# Reading the interface of a minibinder to an Algoriphagus enzyme

The binder covers an exposed strand of its target, a neighboring hydrophobic patch and loops dotted with acidic side chains. This surface belongs to a catechol 2,3-dioxygenase-like lactoylglutathione lyase family enzyme from Algoriphagus.

Target sequence: MTFNYEQQVTKISVSDMVKSLTFYRDILGYEVEDKYTINAGGSYEKNSYIQMNLNVDEGLKSTIGLFVDIEKPFDPPPDSGTVPSLIVSDIKKGLEYLQCKNVAIDPVSDEEFIIENISDEGYVDRFFFFRDPDNNSLVMRQNLKEKEK

Starting minibinder, 94 residues: GSSDSRPEYLLASVKMNGRARYRSLRRYRRKYGLQPLYSGERLFVLSPRPITRRETERRVRAFLKEVLKREGRSMKGVEISVKPAPAMLVRWFR

Backbone model:
Amino acid sequence: MTFNYEQQVTKISVSDMVKSLTFYRDILGYEVEDKYTINAGGSYEKNSYIQMNLNVDEGLKSTIGLFVDIEKPFDPPPDSGTVPSLIVSDIKKGLEYLQCKNVAIDPVSDEEFIIENISDEGYVDRFFFFRDPDNNSLVMRQNLKEKEK
Amino acid sequence: GSSDSRPEYLLASVKMNGRARYRSLRRYRRKYGLQPLYSGERLFVLSPRPITRRETERRVRAFLKEVLKREGRSMKGVEISVKPAPAMLVRWFR
Repeated sequence: MTFNYEQQVTKISVSDMVKSLTFYRDILGYEVEDKYTINAGGSYEKNSYIQMNLNVDEGLKSTIGLFVDIEKPFDPPPDSGTVPSLIVSDIKKGLEYLQCKNVAIDPVSDEEFIIENISDEGYVDRFFFFRDPDNNSLVMRQNLKEKEK
Repeated sequence: GSSDSRPEYLLASVKMNGRARYRSLRRYRRKYGLQPLYSGERLFVLSPRPITRRETERRVRAFLKEVLKREGRSMKGVEISVKPAPAMLVRWFR
């Protein structure tokens, strides 16, 4: 290769920047990176953009860009494409937190949300799918640190 | 009815006494073309390919019988309920 990567940014299509900031900044804890902000029309109208970082241990960060390029939430909700995965230390507390914030969470069945699965190497993961205000899909995941015995 | 014979993505919810081990579930999943998953203490079994409701019930029951037999257990107290699979599960596992 004759070039160097500096950063990865995942763009997310949104319809209402205020609702998206409530979700990504205020609920999920992303932080705005003001350098790249585009405030179209003075009220974050179509073609507005906000870049955000989620900072994790050891100075690692995950970067998203909220781009106002749709007029309304996706309907039906998408079931393909890129799905950001947020790995947490306590998925049950994560589920309760999102439920308390009235975040839409995809159920397995009526009252079951957290899916447990096992890798080929015997590692167990727990995860659930949830939605932003435009029905973009996200995953919250907890990696269990030991193999199933 | 006619809906029982139409192939679709189905999820079986299984009630049983105590968890089956993942080692036992993994041993037979490919033989039956099924994906076992836990949520809480309840076992769910997904068909990652469309099959009829009747075929789903038959495969899941046969699958569970072999899994439990490996663990020295019977089908006593096992209850199976089949419903359409949630879209995100189908996408994730198909």

All structures are computed, and each outcome reflects how a structure prediction model scores the interface, with nothing measured. Each candidate makes its swaps in the baseline, the best design so far, and they carry forward only if it scores higher. Swapped residues are always the binder's.

## Y22T + W92G

Y22, in helix 1, hydrogen-bonds to target E116 and lies against N117, I118, V124 and E148, while W92, in helix 3, rests on target F127 and F129. What happens with threonine and glycine?

The candidate scores below the baseline. T22 reaches only target I118 and E148, and G92 has no steady contact. Lost aromatic packing is the likely cost, at either site or both.

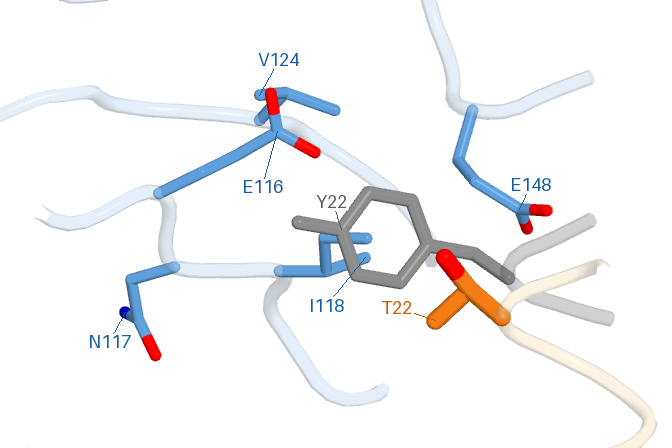
Y22T, with the old side chain gray, the new one orange, and target E116, N117, I118, V124 and E148 blue. Only one of the repeated predictions is pictured each time, with dashes for its possible hydrogen bonds; a bond that most other predictions lack is treated as absent in the text.

## Y22H + R26T

Y22 bonds to target E116, and R26, a turn along the helix, touches target I118 and bonds to the backbone of S119 and D120. How do histidine and threonine compare?

The score is about the same. H22 keeps a hydrogen bond to E116, whereas T26 only grazes I118. Histidine's ring may stand in for tyrosine's, and the R26 bonds appear dispensable here.

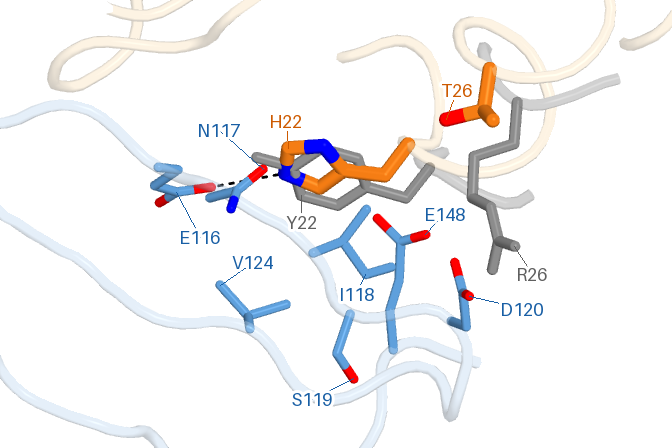
Y22H + R26T beside target E116 through D120.

## R91G + F93L

In helix 3, R91 hydrogen-bonds to the backbone of target D79 and G81, and F93 leans on target N117. What comes of shortening both?

The result is roughly level with the baseline. G91 hardly reaches D79 and L93 has no lasting partner, though binder W92 now meets N117. The contacts do not explain why these losses cost so little.

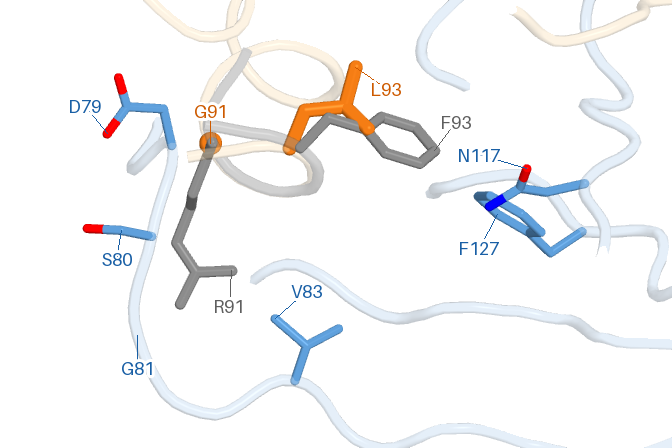
R91G + F93L with target D79, S80, G81 and N117.

## L89S + R91H

L89, also in helix 3, sits against target I115, while R91 holds the target's D79 loop. How do serine and histidine fare?

This pair is inferior by the score. H91 retains a bond to the D79 backbone, but S89 makes no stable contact. Serine is probably too small and polar to cover I115.

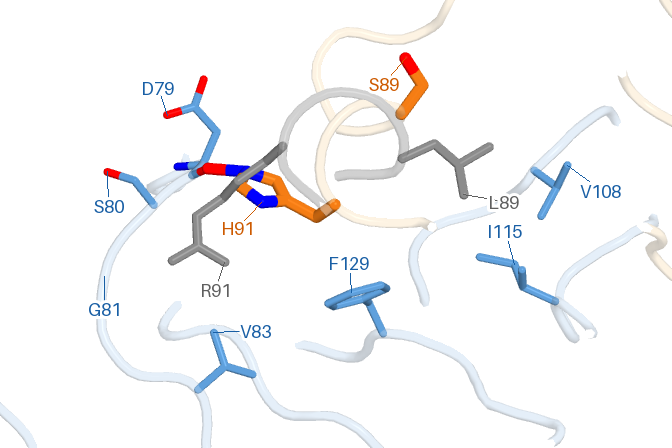
L89S + R91H near target D79, S80, I115 and F129.

## Y22R + Y38Q

Both tyrosines touch target E116, with Y38, in strand 2, pairing backbone to backbone. Where do arginine and glutamine leave the design?

They leave it scoring below the baseline. Q38 preserves the pairing. R22 forms salt bridges with target E116 and E148, but leaves N117 and V124 and approaches the positive R126. The added charge may be poor compensation for a flat ring.

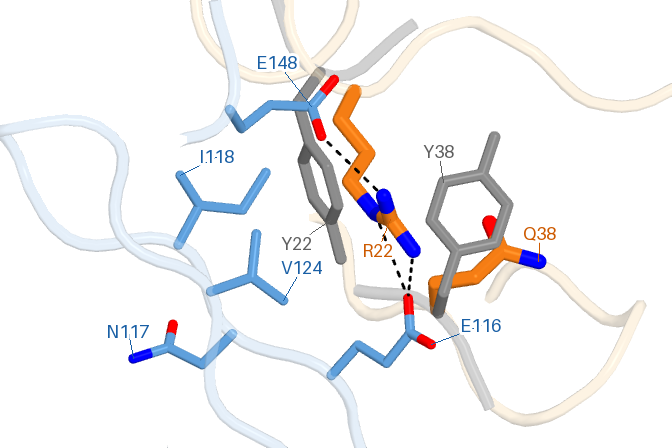
Y22R + Y38Q around target E116, I118 and E148.

## L11M + R91V

L11, in strand 1, skims target V108, and R91 bonds to the target's D79 loop. What do methionine and valine bring?

The baseline remains superior by the score. M11 settles against V108, but V91 scarcely meets the loop, and binder Y22 and R26 also lose hydrogen bonds. Valine's branching may suit the helix poorly, since lost arginine bonds were tolerated with R91G.

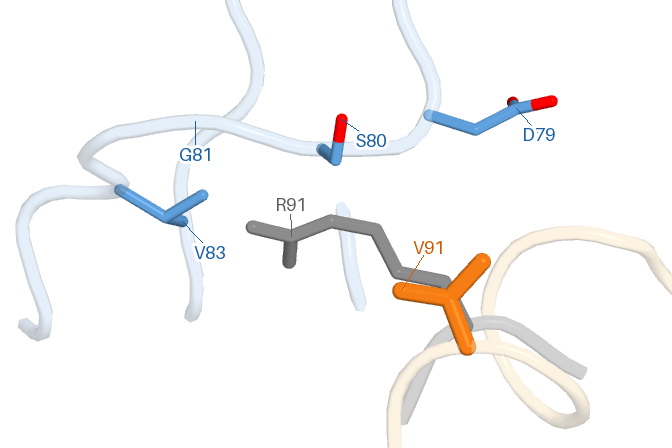
R91V beside target D79, S80, G81 and V83.

## Y38R + F44N

Y38 lies against target E116, and F44, in strand 3, covers target V108 and S109. What follows when arginine and asparagine replace these rings?

The score falls below the baseline's. R38 keeps the backbone bond without the packing, and N44 only brushes V108. Reduced surface coverage is a plausible cause, though neither swap is isolated.

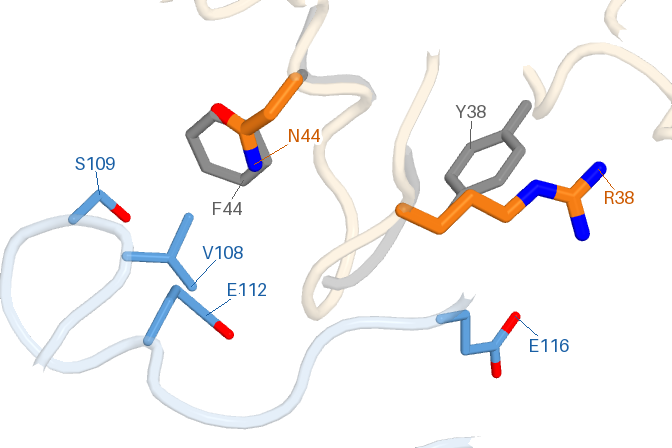
Y38R + F44N with target V108, S109, E112 and E116.

## F44L + P86T

F44 and the loop residue P86 both rest on target V108. Does a change to leucine and threonine matter?

It makes little difference to the score. Both new side chains have only glancing contact with V108, which suggests that close packing from these positions is optional.

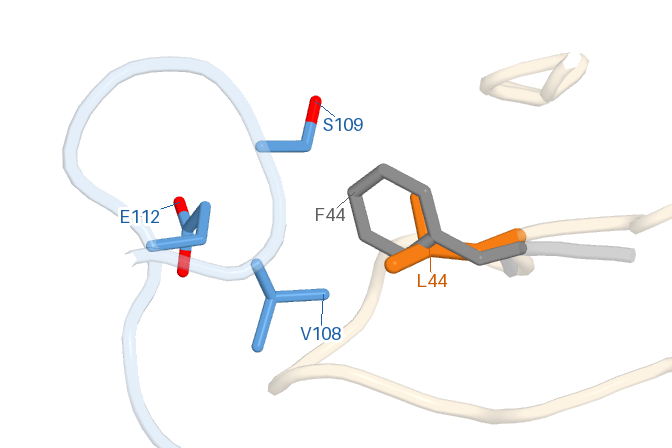
F44L near target V108, S109 and E112.

## Y22R + R23K

Y22 spans target E116 to I118, while its neighbor R23 just reaches target E148. How does an arginine and lysine pair do?

It scores below the baseline. K23 makes a backbone hydrogen bond to E148, and R22 bridges to E116 and E148, but binder positions 22, 35 and 37 all lose target N117. The ring may help seat this region.

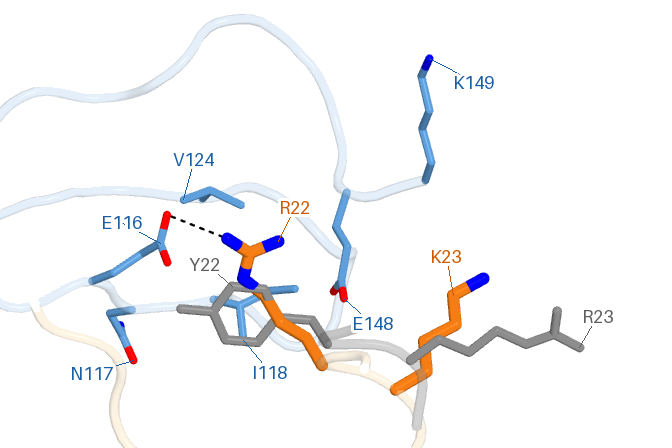
Y22R + R23K beside target E116, N117, E148 and K149.

## L11M + R21Y

L11 lightly touches target V108, as the loop residue R21 does target E148. What is the effect of methionine and tyrosine?

The candidate about ties with the baseline. M11 packs against V108, and Y21 finds no consistent partner. Both positions seem peripheral, which points toward R91V as the cost in L11M + R91V.

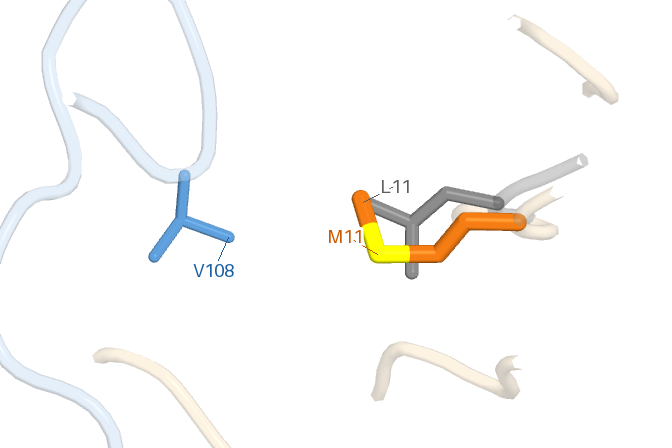
L11M next to target V108.

## Y22R + S39R

Y22 bonds to target E116, and S39, in strand 2, hydrogen-bonds to target E112 and the I114 backbone. What if both become arginine?

The design scores far below the baseline. No reliable pose is predicted, so new contacts cannot be read. Other Y22R candidates lose less, hinting that a long side chain at 39 disrupts serine's close fit.

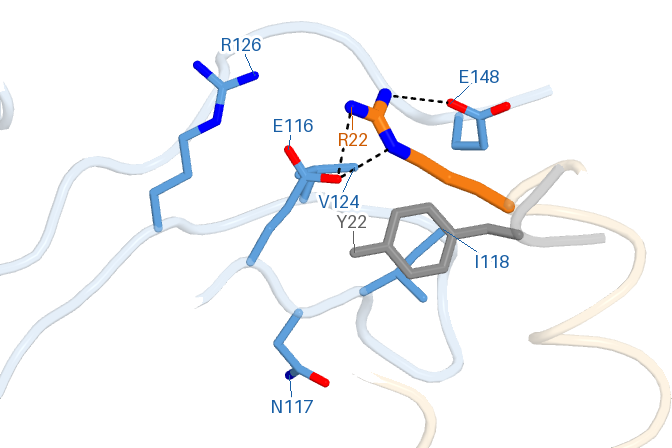
Y22R with target E116, I118, R126 and E148.

## R21S + Y22R

R21 has marginal contact with target E148, whereas Y22 lies across target E116, N117 and I118. How do serine and arginine perform?

By the score, they are inferior. S21 holds no steady contact, and R22 again gains salt bridges while losing N117. The recurring pattern implicates the missing ring.

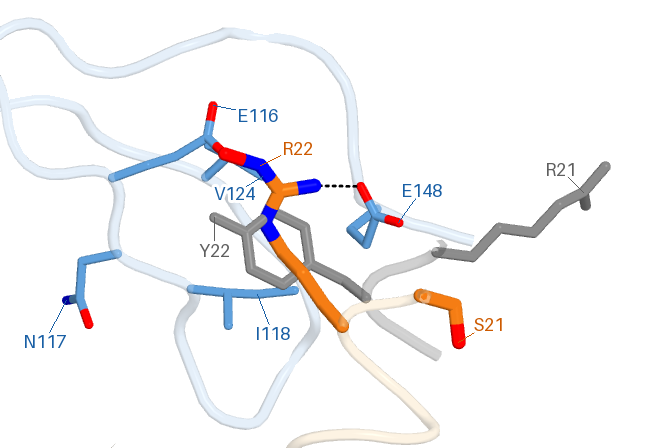
R21S + Y22R near target E116, N117, I118 and E148.

## Y22W + W92Y

Y22 covers target E116 to I118, and W92 meets target F127 and F129. What happens when tyrosine and tryptophan trade places?

The candidate scores above the baseline, and both swaps carry forward. W22 hydrogen-bonds to E116 and stays against N117 and I118, while Y92 keeps both phenylalanines. The broader indole may fit the strand better, but the contacts show no clear gain, and either swap could be responsible.

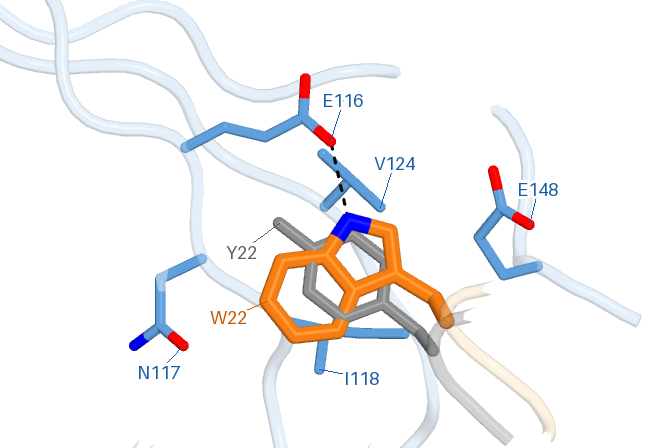
Y22W beside target E116, N117, I118 and E148.

## W22R + Y92R

W22 now lies on target E116 to I118, and Y92 on target F127 and F129. How does arginine at both sites compare?

It is far inferior by the score. R22 makes its usual salt bridges, loses N117 and nears target R126, while R92 keeps only F127. Giving up aromatic packing at both sites probably contributes.

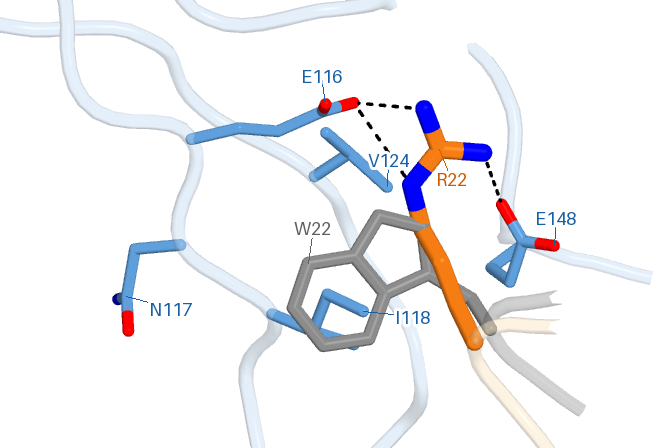
W22R with target E116, N117, I118 and E148.

## M88Q + Y92R

In helix 3, M88 touches target D79 and F129, and Y92 rests on target F127 and F129. What do glutamine and arginine do here?

They score above the baseline, and this candidate takes its place. Q88 hydrogen-bonds to target D106 and S137. R92 lies along both phenylalanines and forms a salt bridge with target D125, despite nearby R141. The pair seems to cover the hydrophobic patch while engaging its polar rim. Y92R thus appears in both a gain and a loss, so its own effect is unresolved.

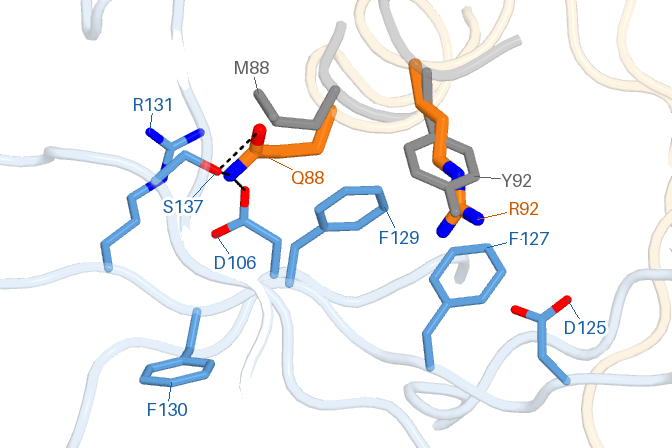
M88Q + Y92R among target D106, D125, F127, F129 and S137.

## Y38N + R91Q

Y38 pairs with the backbone of target E116, and R91 now bonds to the backbone of target P78, S80 and G81. What results from amide side chains at both?

The score drops far below the baseline's. The pose shifts, N38 touches E116 without the backbone bond, and Q91 merely grazes target D79. Binder R19 also loses its salt bridge to E116. Loosening separate anchors together may let the binder slide.

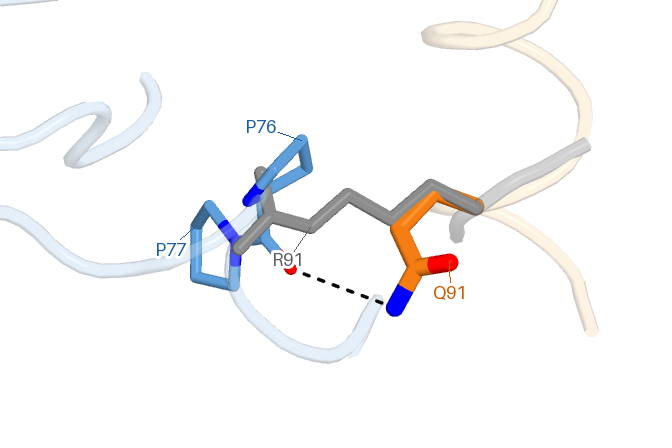
R91Q near target P76 and P77, with the old binder laid onto the new pose.

## R26Y + R91M

R26 leans on target I118, while R91 bonds to the target's D79 loop. How do tyrosine and methionine fare?

The candidate scores below the baseline. Y26 adds a hydrogen bond to target D120. M91 still lies against D79 and S80, but its side chain cannot donate hydrogen bonds, and binder R94 loses its bond to the D79 backbone. These losses may outweigh the gain in this baseline.

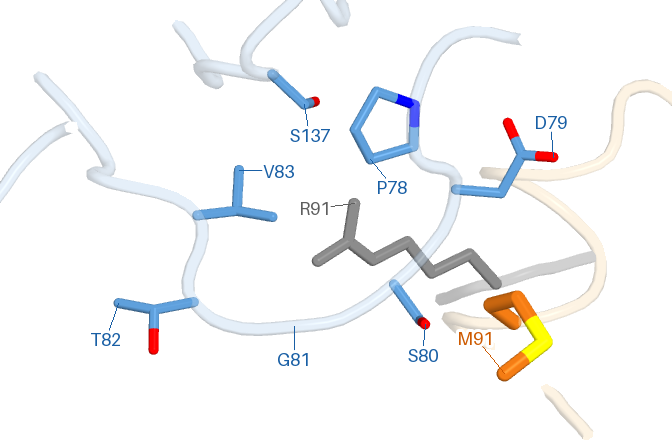
R91M beside target P78, D79, S80 and G81.

## R26Q + L89F

R26 touches target I118, and L89 sits on target I115. What changes with glutamine and phenylalanine?

This design is far inferior by the score. Q26 adds a bond to the target's S119 backbone, and F89 reaches target V108 as well as I115, yet binder Q88 loses target R131 and S137. The bulkier ring may nudge its neighbor out of place, though it is not tested alone.

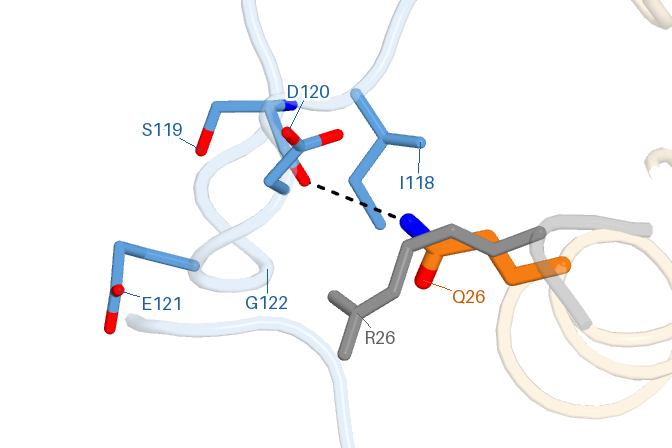
R26Q near target I118, S119 and D120.

## What the target wants from a binder

The best design is the M88Q + Y92R candidate. It carries Y22W + M88Q + W92R relative to the starting design and scores far above it, with a confidently predicted interface.

Final sequence: GSSDSRPEYLLASVKMNGRARWRSLRRYRRKYGLQPLYSGERLFVLSPRPITRRETERRVRAFLKEVLKREGRSMKGVEISVKPAPAQLVRRFR

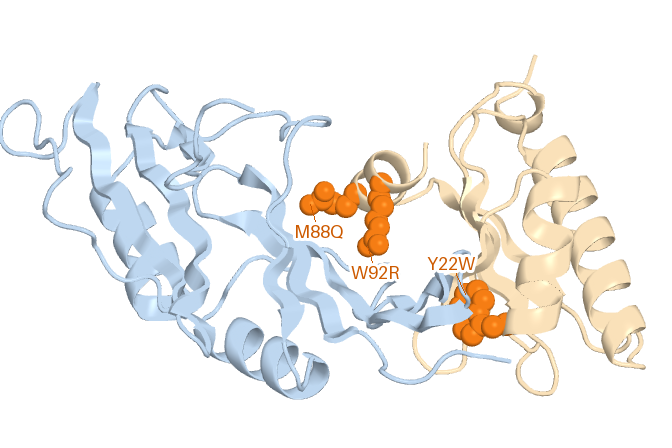
The whole final complex, with the target pale blue, the binder pale orange and the side chains changed by Y22W + M88Q + W92R as orange spheres.

Along the target's exposed strand, the predictions favor a hydrogen-bonding aromatic ring at binder position 22, facing target E116 to I118. Beside it, they favor intact backbone pairing at binder 38 and a small polar residue at 39.

In binder helix 3, they favor leucine at 89 against target I115, and Q88 together with R92, whose long side chains cover target F127 and F129 while reaching D106, S137 and D125. Arginine is the safest choice at binder 91: every candidate replacing it scores lower except R91G + F93L.

Binder positions 11, 21, 26, 44, 86 and 93 each tolerate some change. For predicted binding, the things to avoid are arginine at 22 or 39, a much smaller or larger residue at 89, and loss of the strand pairing, although all of these lessons come from paired swaps. An extra salt bridge or hydrogen bond looks most useful when the existing packing survives.